The target is a Barstar (barnase inhibitor) domain-containing protein.

Target sequence: MMNVFAHPPAGLQQAPHEIRMLAAGHQVSVREVVLTGVRDKEALMLAFLSGLGLTHSFGRNWDALYDVLTDPEQRPPRFALVLCDYDVFRRRNRQLSAQLESALLDAQQNVGEQGRMLWLLAEEPDSDTRHW

Starting minibinder sequence: PPPPEIAEEIRELKILLAVFRQLLAALRRHLRELGPEEGRYRAFTKEMIRAIEEHIREAEADLAAAQAQ

Folding the sequences together gives this model.
Amino acid sequence: MMNVFAHPPAGLQQAPHEIRMLAAGHQVSVREVVLTGVRDKEALMLAFLSGLGLTHSFGRNWDALYDVLTDPEQRPPRFALVLCDYDVFRRRNRQLSAQLESALLDAQQNVGEQGRMLWLLAEEPDSDTRHW
Amino acid sequence: PPPPEIAEEIRELKILLAVFRQLLAALRRHLRELGPEEGRYRAFTKEMIRAIEEHIREAEADLAAAQAQ
Repeated sequence: MMNVFAHPPAGLQQAPHEIRMLAAGHQVSVREVVLTGVRDKEALMLAFLSGLGLTHSFGRNWDALYDVLTDPEQRPPRFALVLCDYDVFRRRNRQLSAQLESALLDAQQNVGEQGRMLWLLAEEPDSDTRHW
Repeated sequence: PPPPEIAEEIRELKILLAVFRQLLAALRRHLRELGPEEGRYRAFTKEMIRAIEEHIREAEADLAAAQAQ
């Protein structure tokens, strides 16, 4: 039940406790995107740049985000994207979060069609993993 | 003590600043690692540094304003 990585990616799921240890045990690479305080599209794209480590070329738009997530040369074949503090972000940014979810789900579908796996995980910010 | 909404804003701005400052440091390190032959990537990296510096300044101003309330 708690092993989300034992099953194919299935939309936006809740991150189980100790997701980072679970991922390591299942050869899943994890990237975390911190959404705390994010209130507009440019800040959101900068948060993704930070979390994904996009240091060569990345436009701050939906198409560029999709391209980076679906590019097999940039992403491992088993990859999890953890959206930290997502519930607060979604409640405060209804339209932006809907646009983000659409882009992420499209990327997940495309990655799946490539025979690869992109898990999309929402995480609450109440764990010892916060370092602020 | 500040109202709950203000206290939450302060906490969120501090977290956002921590994330953006980490990104800025990574971009500056990346720029130092790029060679002169990689002019397009150097120019793009400089643009990202400028953008994040502007956002940091805005968040710092917002934080100062929230703390003054």

All structures and binding changes described here come from computation on predicted interfaces, not from measurement.

## Candidate 1: A51I

A51, in the binder's second helix, only grazes target E42 and R60. Placing A51I in the binder is predicted to weaken binding greatly. The variant has no reliably modelled bound position, so its contacts are unknown. A branched side chain may be awkward here in this parent, the design being mutated, which is retained.

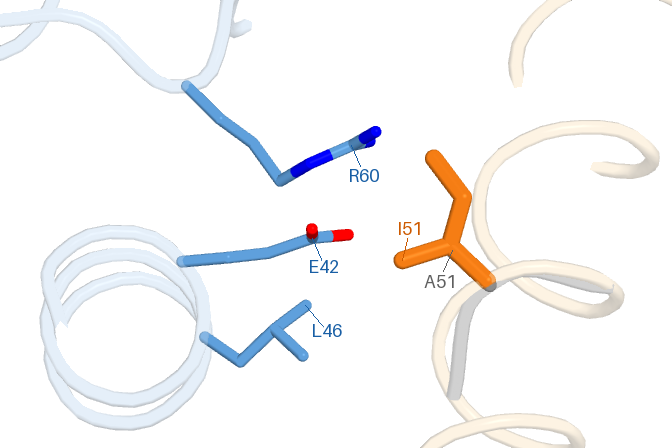
A51I overlaid on the parent's pose near target E42, L46 and R60, with the old side chain gray, the new one orange and target residues blue. Dashes in these pictures mark polar contacts in a single prediction; some don't hold up in repeat predictions, and the text doesn't count them.

## Candidate 2: E12K

Binder E12, in the first helix, rests on target T36 and forms salt bridges with R39 and R92. Relative to the parent, E12K is expected to be highly detrimental to binding. The complex cannot be modelled with confidence, but the charge reversal probably turns attraction to the target's arginines into repulsion.

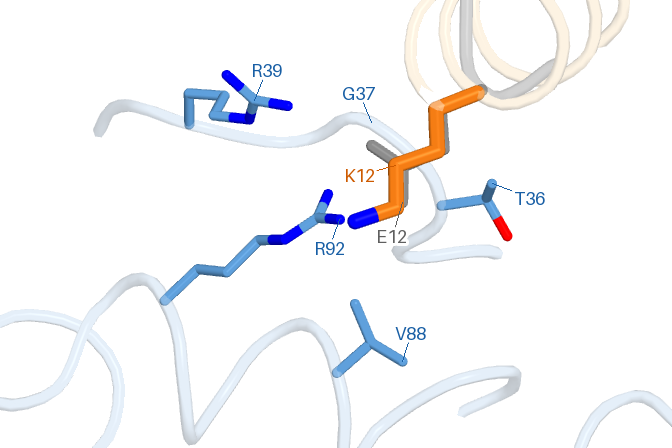
E12K overlaid on the parent's pose, with target T36, G37, R39, V88 and R92.

## Candidate 3: R11P

R11, in the binder's first helix, lies close to the like charge of target R130. Swapped into the parent, R11P impairs predicted binding, and the binder's placement becomes uncertain. Proline removes a possible repulsion, but it also lacks the backbone amide hydrogen that a helix relies on, which may cost more.

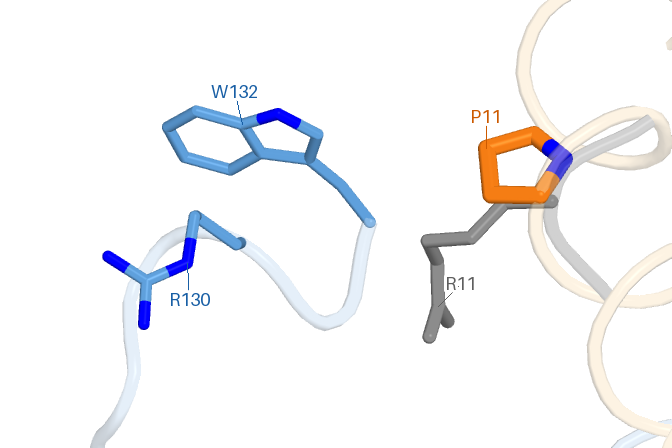
R11P beside target R130 and W132.

## Candidate 4: V19H

Binder V19 makes a nonpolar contact from the first helix to V34 on a target strand. With V19H, the modelled association seems to deteriorate. No dependable arrangement emerges, and a larger, polar imidazole is plausibly a poor partner for the target's valine.

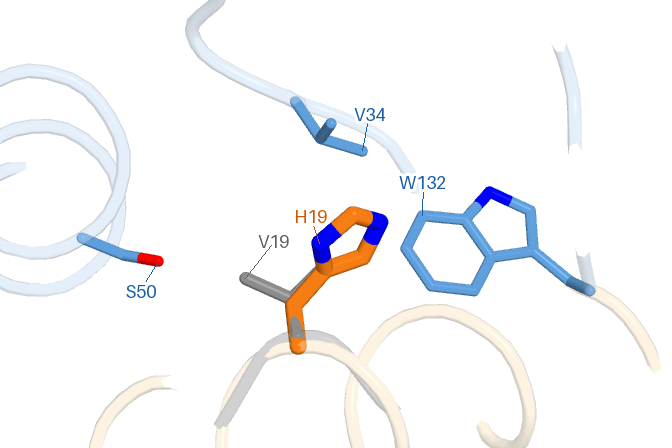
V19H superimposed on the parent's pose, with target V34, S50 and W132.

## Candidate 5: E12N and A51F

Binder E12 lies against target T36 and pairs with R39 and R92, while binder A51 brushes target E42 and R60. Together, E12N and A51F are computed to be strongly unfavorable for binding. The new contacts are unresolved. Lost salt bridges, added bulk or both could be responsible.

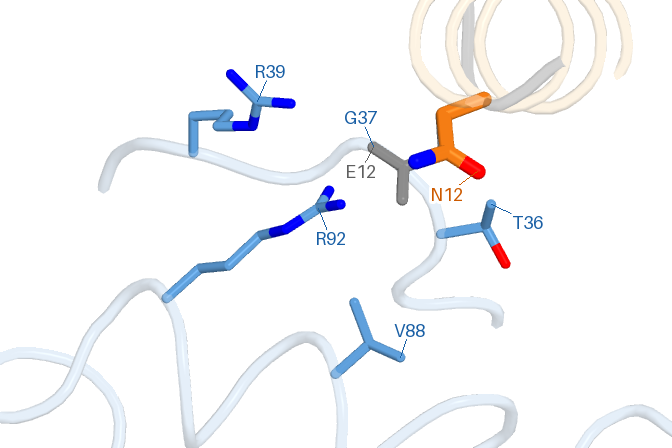
E12N overlaid on the parent's pose among target T36, G37, R39, V88 and R92.

## Candidate 6: L23K

L23, in the binder's first helix, nestles against L46, L49 and S50 on a target helix. The L23K variant's affinity is estimated to be far lower than the parent's. It yields no trustworthy complex, and the likely cost is pressing a charged amine into a largely hydrophobic patch.

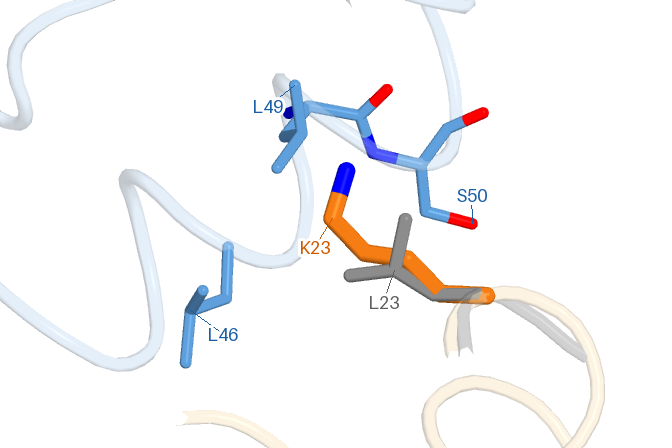
L23K superimposed on the parent's pose, with target L46, L49 and S50.

## Candidate 7: F20I and H30Q

In the binder's first helix, F20 covers target A43 and L46, and H30 leans on target T55 while hydrogen bonding to its backbone. Introducing F20I and H30Q is predicted to weaken binding sharply, leaving the bound geometry uncertain. Isoleucine may cover less surface, and glutamine may not reproduce the hydrogen bond, but the two effects cannot be separated.

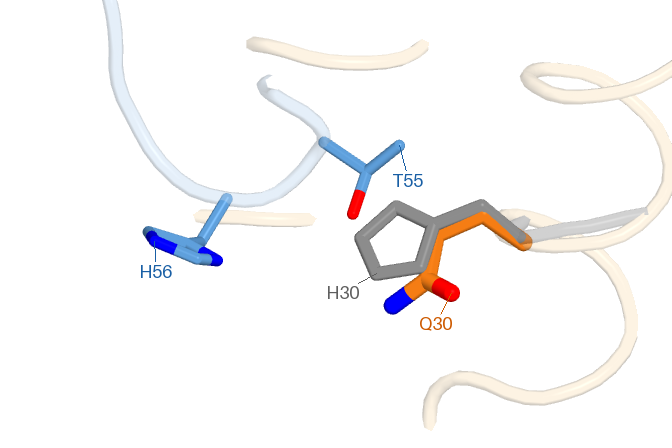
H30Q overlaid on the parent's pose beside target T55 and H56.

## Candidate 8: A51L

A51L lengthens the small binder side chain that skims target E42 and R60. The prediction is that it is very detrimental to binding relative to the parent. There is no reliable structure to explain why. Leucine branches farther from the backbone than isoleucine, so beta branching alone is unlikely to account for the losses here.

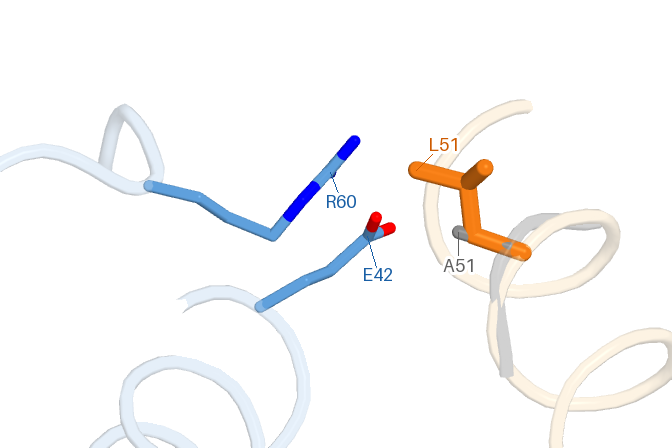
A51L superimposed on the parent's pose near target E42 and R60.

## Candidate 9: A51Q

A51Q puts a polar amide where the binder's alanine lightly meets target E42 and R60. In the parent, this change severely impairs computed binding, and no placement is convincing. Glutamine could in principle hydrogen bond to either charged neighbor, yet it fares like the nonpolar replacements, suggesting that this particular parent is sensitive to added size.

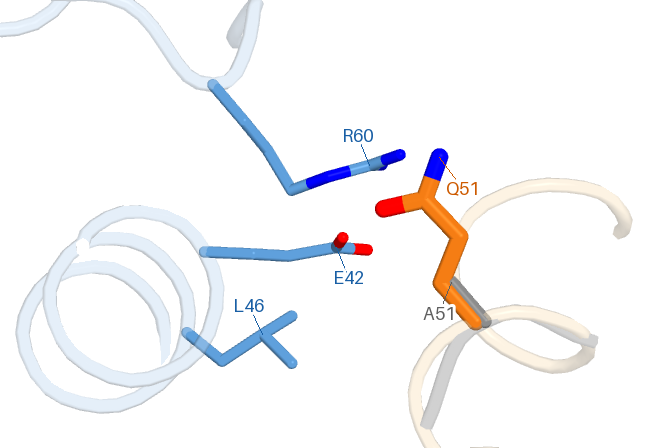
A51Q overlaid on the parent's pose, with target E42, L46 and R60.

## Candidate 10: I15Y

Binder I15, in the first helix, sits against target T36 and W132. With I15Y, the predicted association deteriorates markedly. Its contacts cannot be assigned, but a long, rigid phenol may fit poorly where the compact isoleucine lies.

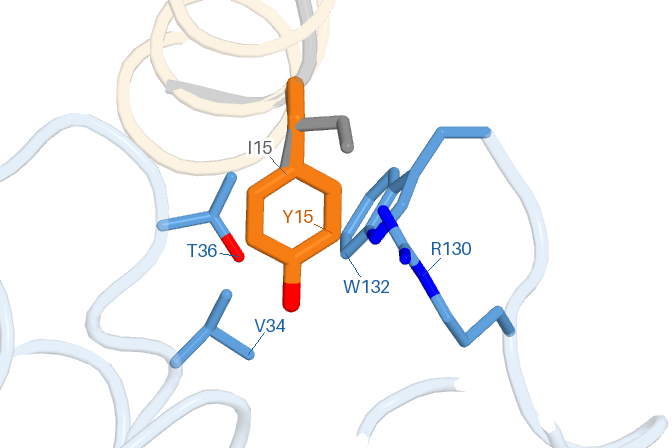
I15Y superimposed on the parent's pose, with target V34, T36, R130 and W132.

## Candidate 11: H55F

H55, in the binder's second helix, contacts target E42 and L46. H55F is modelled as highly unfavorable for binding, with no well-defined complex. Phenylalanine could suit the leucine, but it offers the glutamate no polar group, which may be what this mixed site requires.

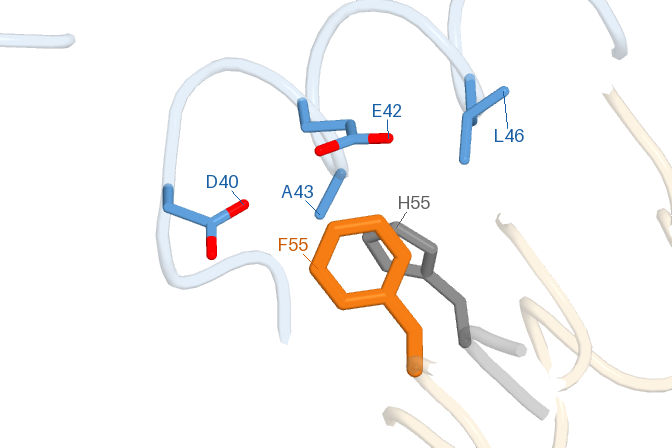
H55F with target D40, E42, A43 and L46.

## Candidate 12: Y41E

Binder Y41, in the second helix, makes only glancing contact with target H56 and S57. The Y41E variant's affinity is estimated to be far higher than the parent's, and it becomes the new parent.

E41 settles against target H56. A carboxylate may suit this polar stretch better than a bulky aromatic ring, although so modest a change in contacts does not fully explain so large a gain.

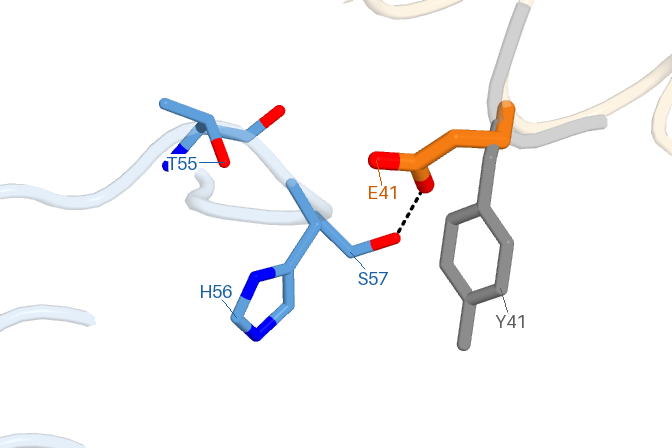
Y41E beside target T55, H56 and S57.

## Candidate 13: F44E and A51I

In the second helix of the parent, which now carries E41, F44 lies on target S57 and F58, and A51 just reaches target R60. Adding F44E and A51I to the binder is predicted to strengthen binding, and both mutations are carried forward.

E44 exchanges the aromatic packing for a hydrogen bond to target S57, while I51 only skirts target E42 and R60. The hydrogen bond is a plausible contributor, but neither mutation is tested alone in this parent. A51I is very damaging in the starting design, so its acceptance here suggests that its effect depends on the residues at binder position 41, 44 or both.

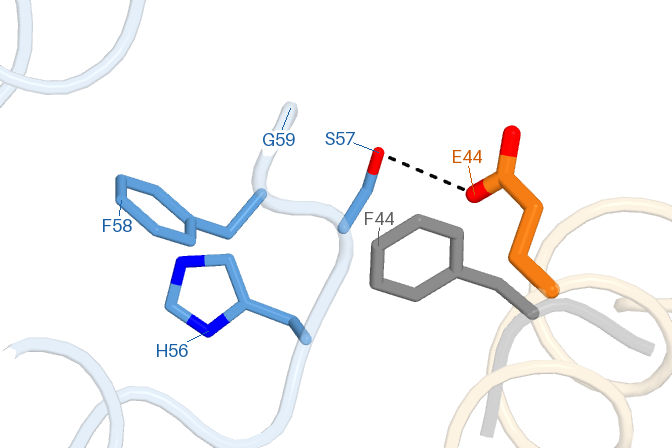
F44E with target H56, S57, F58 and G59.

## Candidate 14: L27F

L27, in the binder's first helix, touches T55 in a target loop. Relative to the parent, L27F is expected to benefit binding, and it is kept alongside Y41E, F44E and A51I.

F27 maintains the contact with target T55 and extends to L54. The broader ring probably buries more of the loop's nonpolar surface while preserving the hydrophobic character of the position.

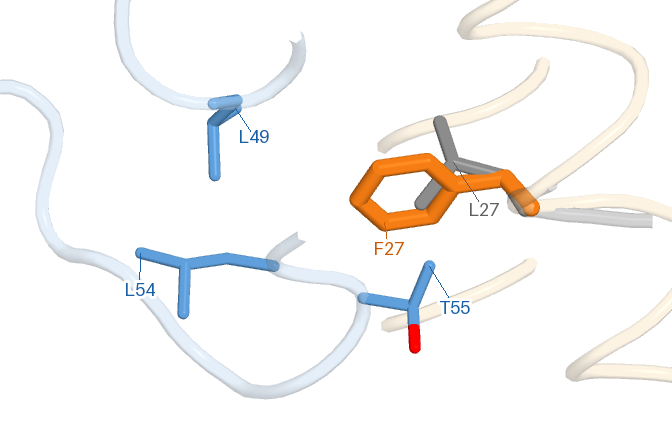
L27F near target L49, L54 and T55.

## Candidate 15: L23F

L23F makes the same substitution one helical turn away, where the binder's leucine meets target L46, L49 and S50. Swapped into the parent, it greatly impairs predicted binding, so L23 stays.

F23 touches the same target residues. Elsewhere, binder E41 gains a hydrogen bond to target H56, while binder L16 loses its contact with target G37. These distant changes suggest that the larger ring shifts how the binder sits. Together with L23K, the result points to a site that selects for shape as well as hydrophobicity.

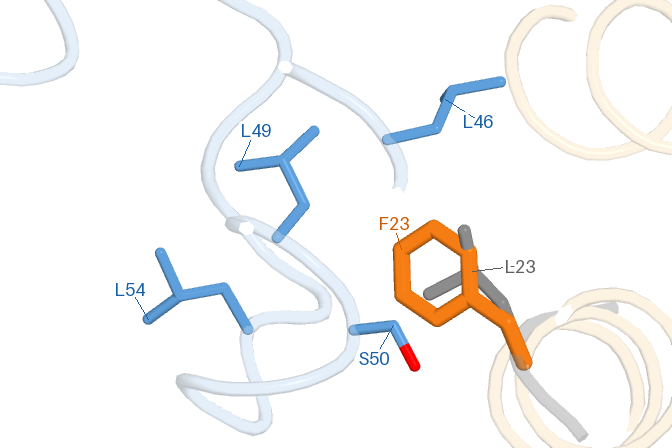
L23F against target L46, L49, S50 and L54.

## Candidate 16: I51F and H55R

In the parent's second helix, I51 has marginal contact with target R60, and H55 rests on target E42 and L46. With I51F and H55R, the modelled association seems to hold at about the same level, and the parent is retained.

F51 lies against target E42, L46 and R60. R55 forms salt bridges with target D40 and E42 and still touches L46. The added contacts bring no clear predicted gain, perhaps because desolvating the charges and ordering the arginine offset them, or because one mutation cancels the other.

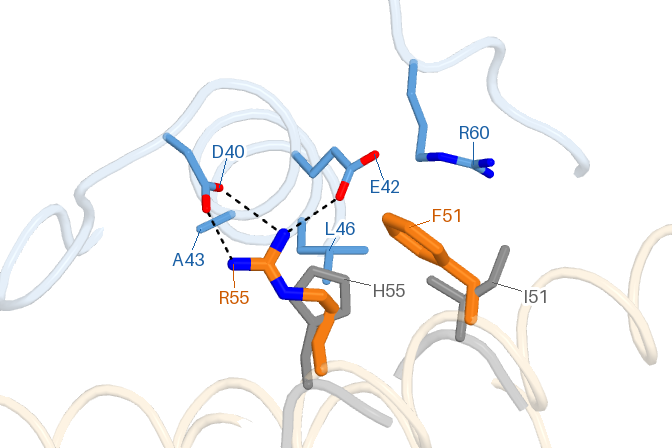
H55R and I51F with target D40, E42, A43, L46 and R60.

## What the predictions favor

The best design overall is candidate 14, which carries L27F, Y41E, F44E and A51I. Its interface is modelled with confidence, and its predicted binding is far better than that of the start.

Final sequence: PPPPEIAEEIRELKILLAVFRQLLAAFRRHLRELGPEEGRERAETKEMIRIIEEHIREAEADLAAAQAQ

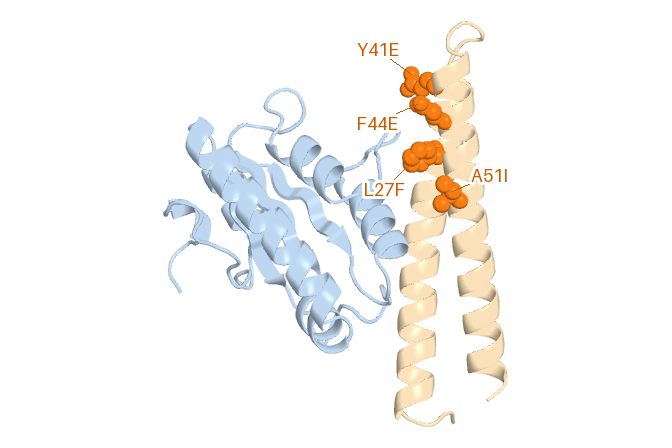
The whole final complex, with the target pale blue, the binder pale orange and the side chains that differ from the start as orange spheres.

The binder's first helix carries most of the interface, and the predictions favor a closely fitted nonpolar face along it. Aliphatic I15, L16 and V19 meet target T36, G37 and V34, respectively. Binder F20 covers target A43 and L46, binder L23 fits against target L46, L49 and S50, and binder F27 spans target L54 and T55. Phenylalanine is preferred to leucine at position 27, whereas the reverse holds at 23.

Polar residues flank this face. Binder E12 forms a salt bridge with target R92, despite the nearby like charge of target D85, and binder H30 hydrogen bonds to the backbone of target T55.

On the binder's second helix, M48 rests on target R60, and H55 on target E42 and L46. The predictions favor a side chain with a polar group at 55, either histidine or, in combination with F51, arginine. They strongly favor glutamate over tyrosine at 41, and they favor E44 and I51 as a pair, although none of these three is among the main contacts of the final model. Larger residues at 51 are accepted only in candidates that also carry E41 and E44.

The predictions argue against lysine at binder positions 12 and 23, proline at 11, and rings in place of the aliphatic side chains at 15, 19 and 23. They also disfavor phenylalanine at 55 and the combination of F20I with H30Q.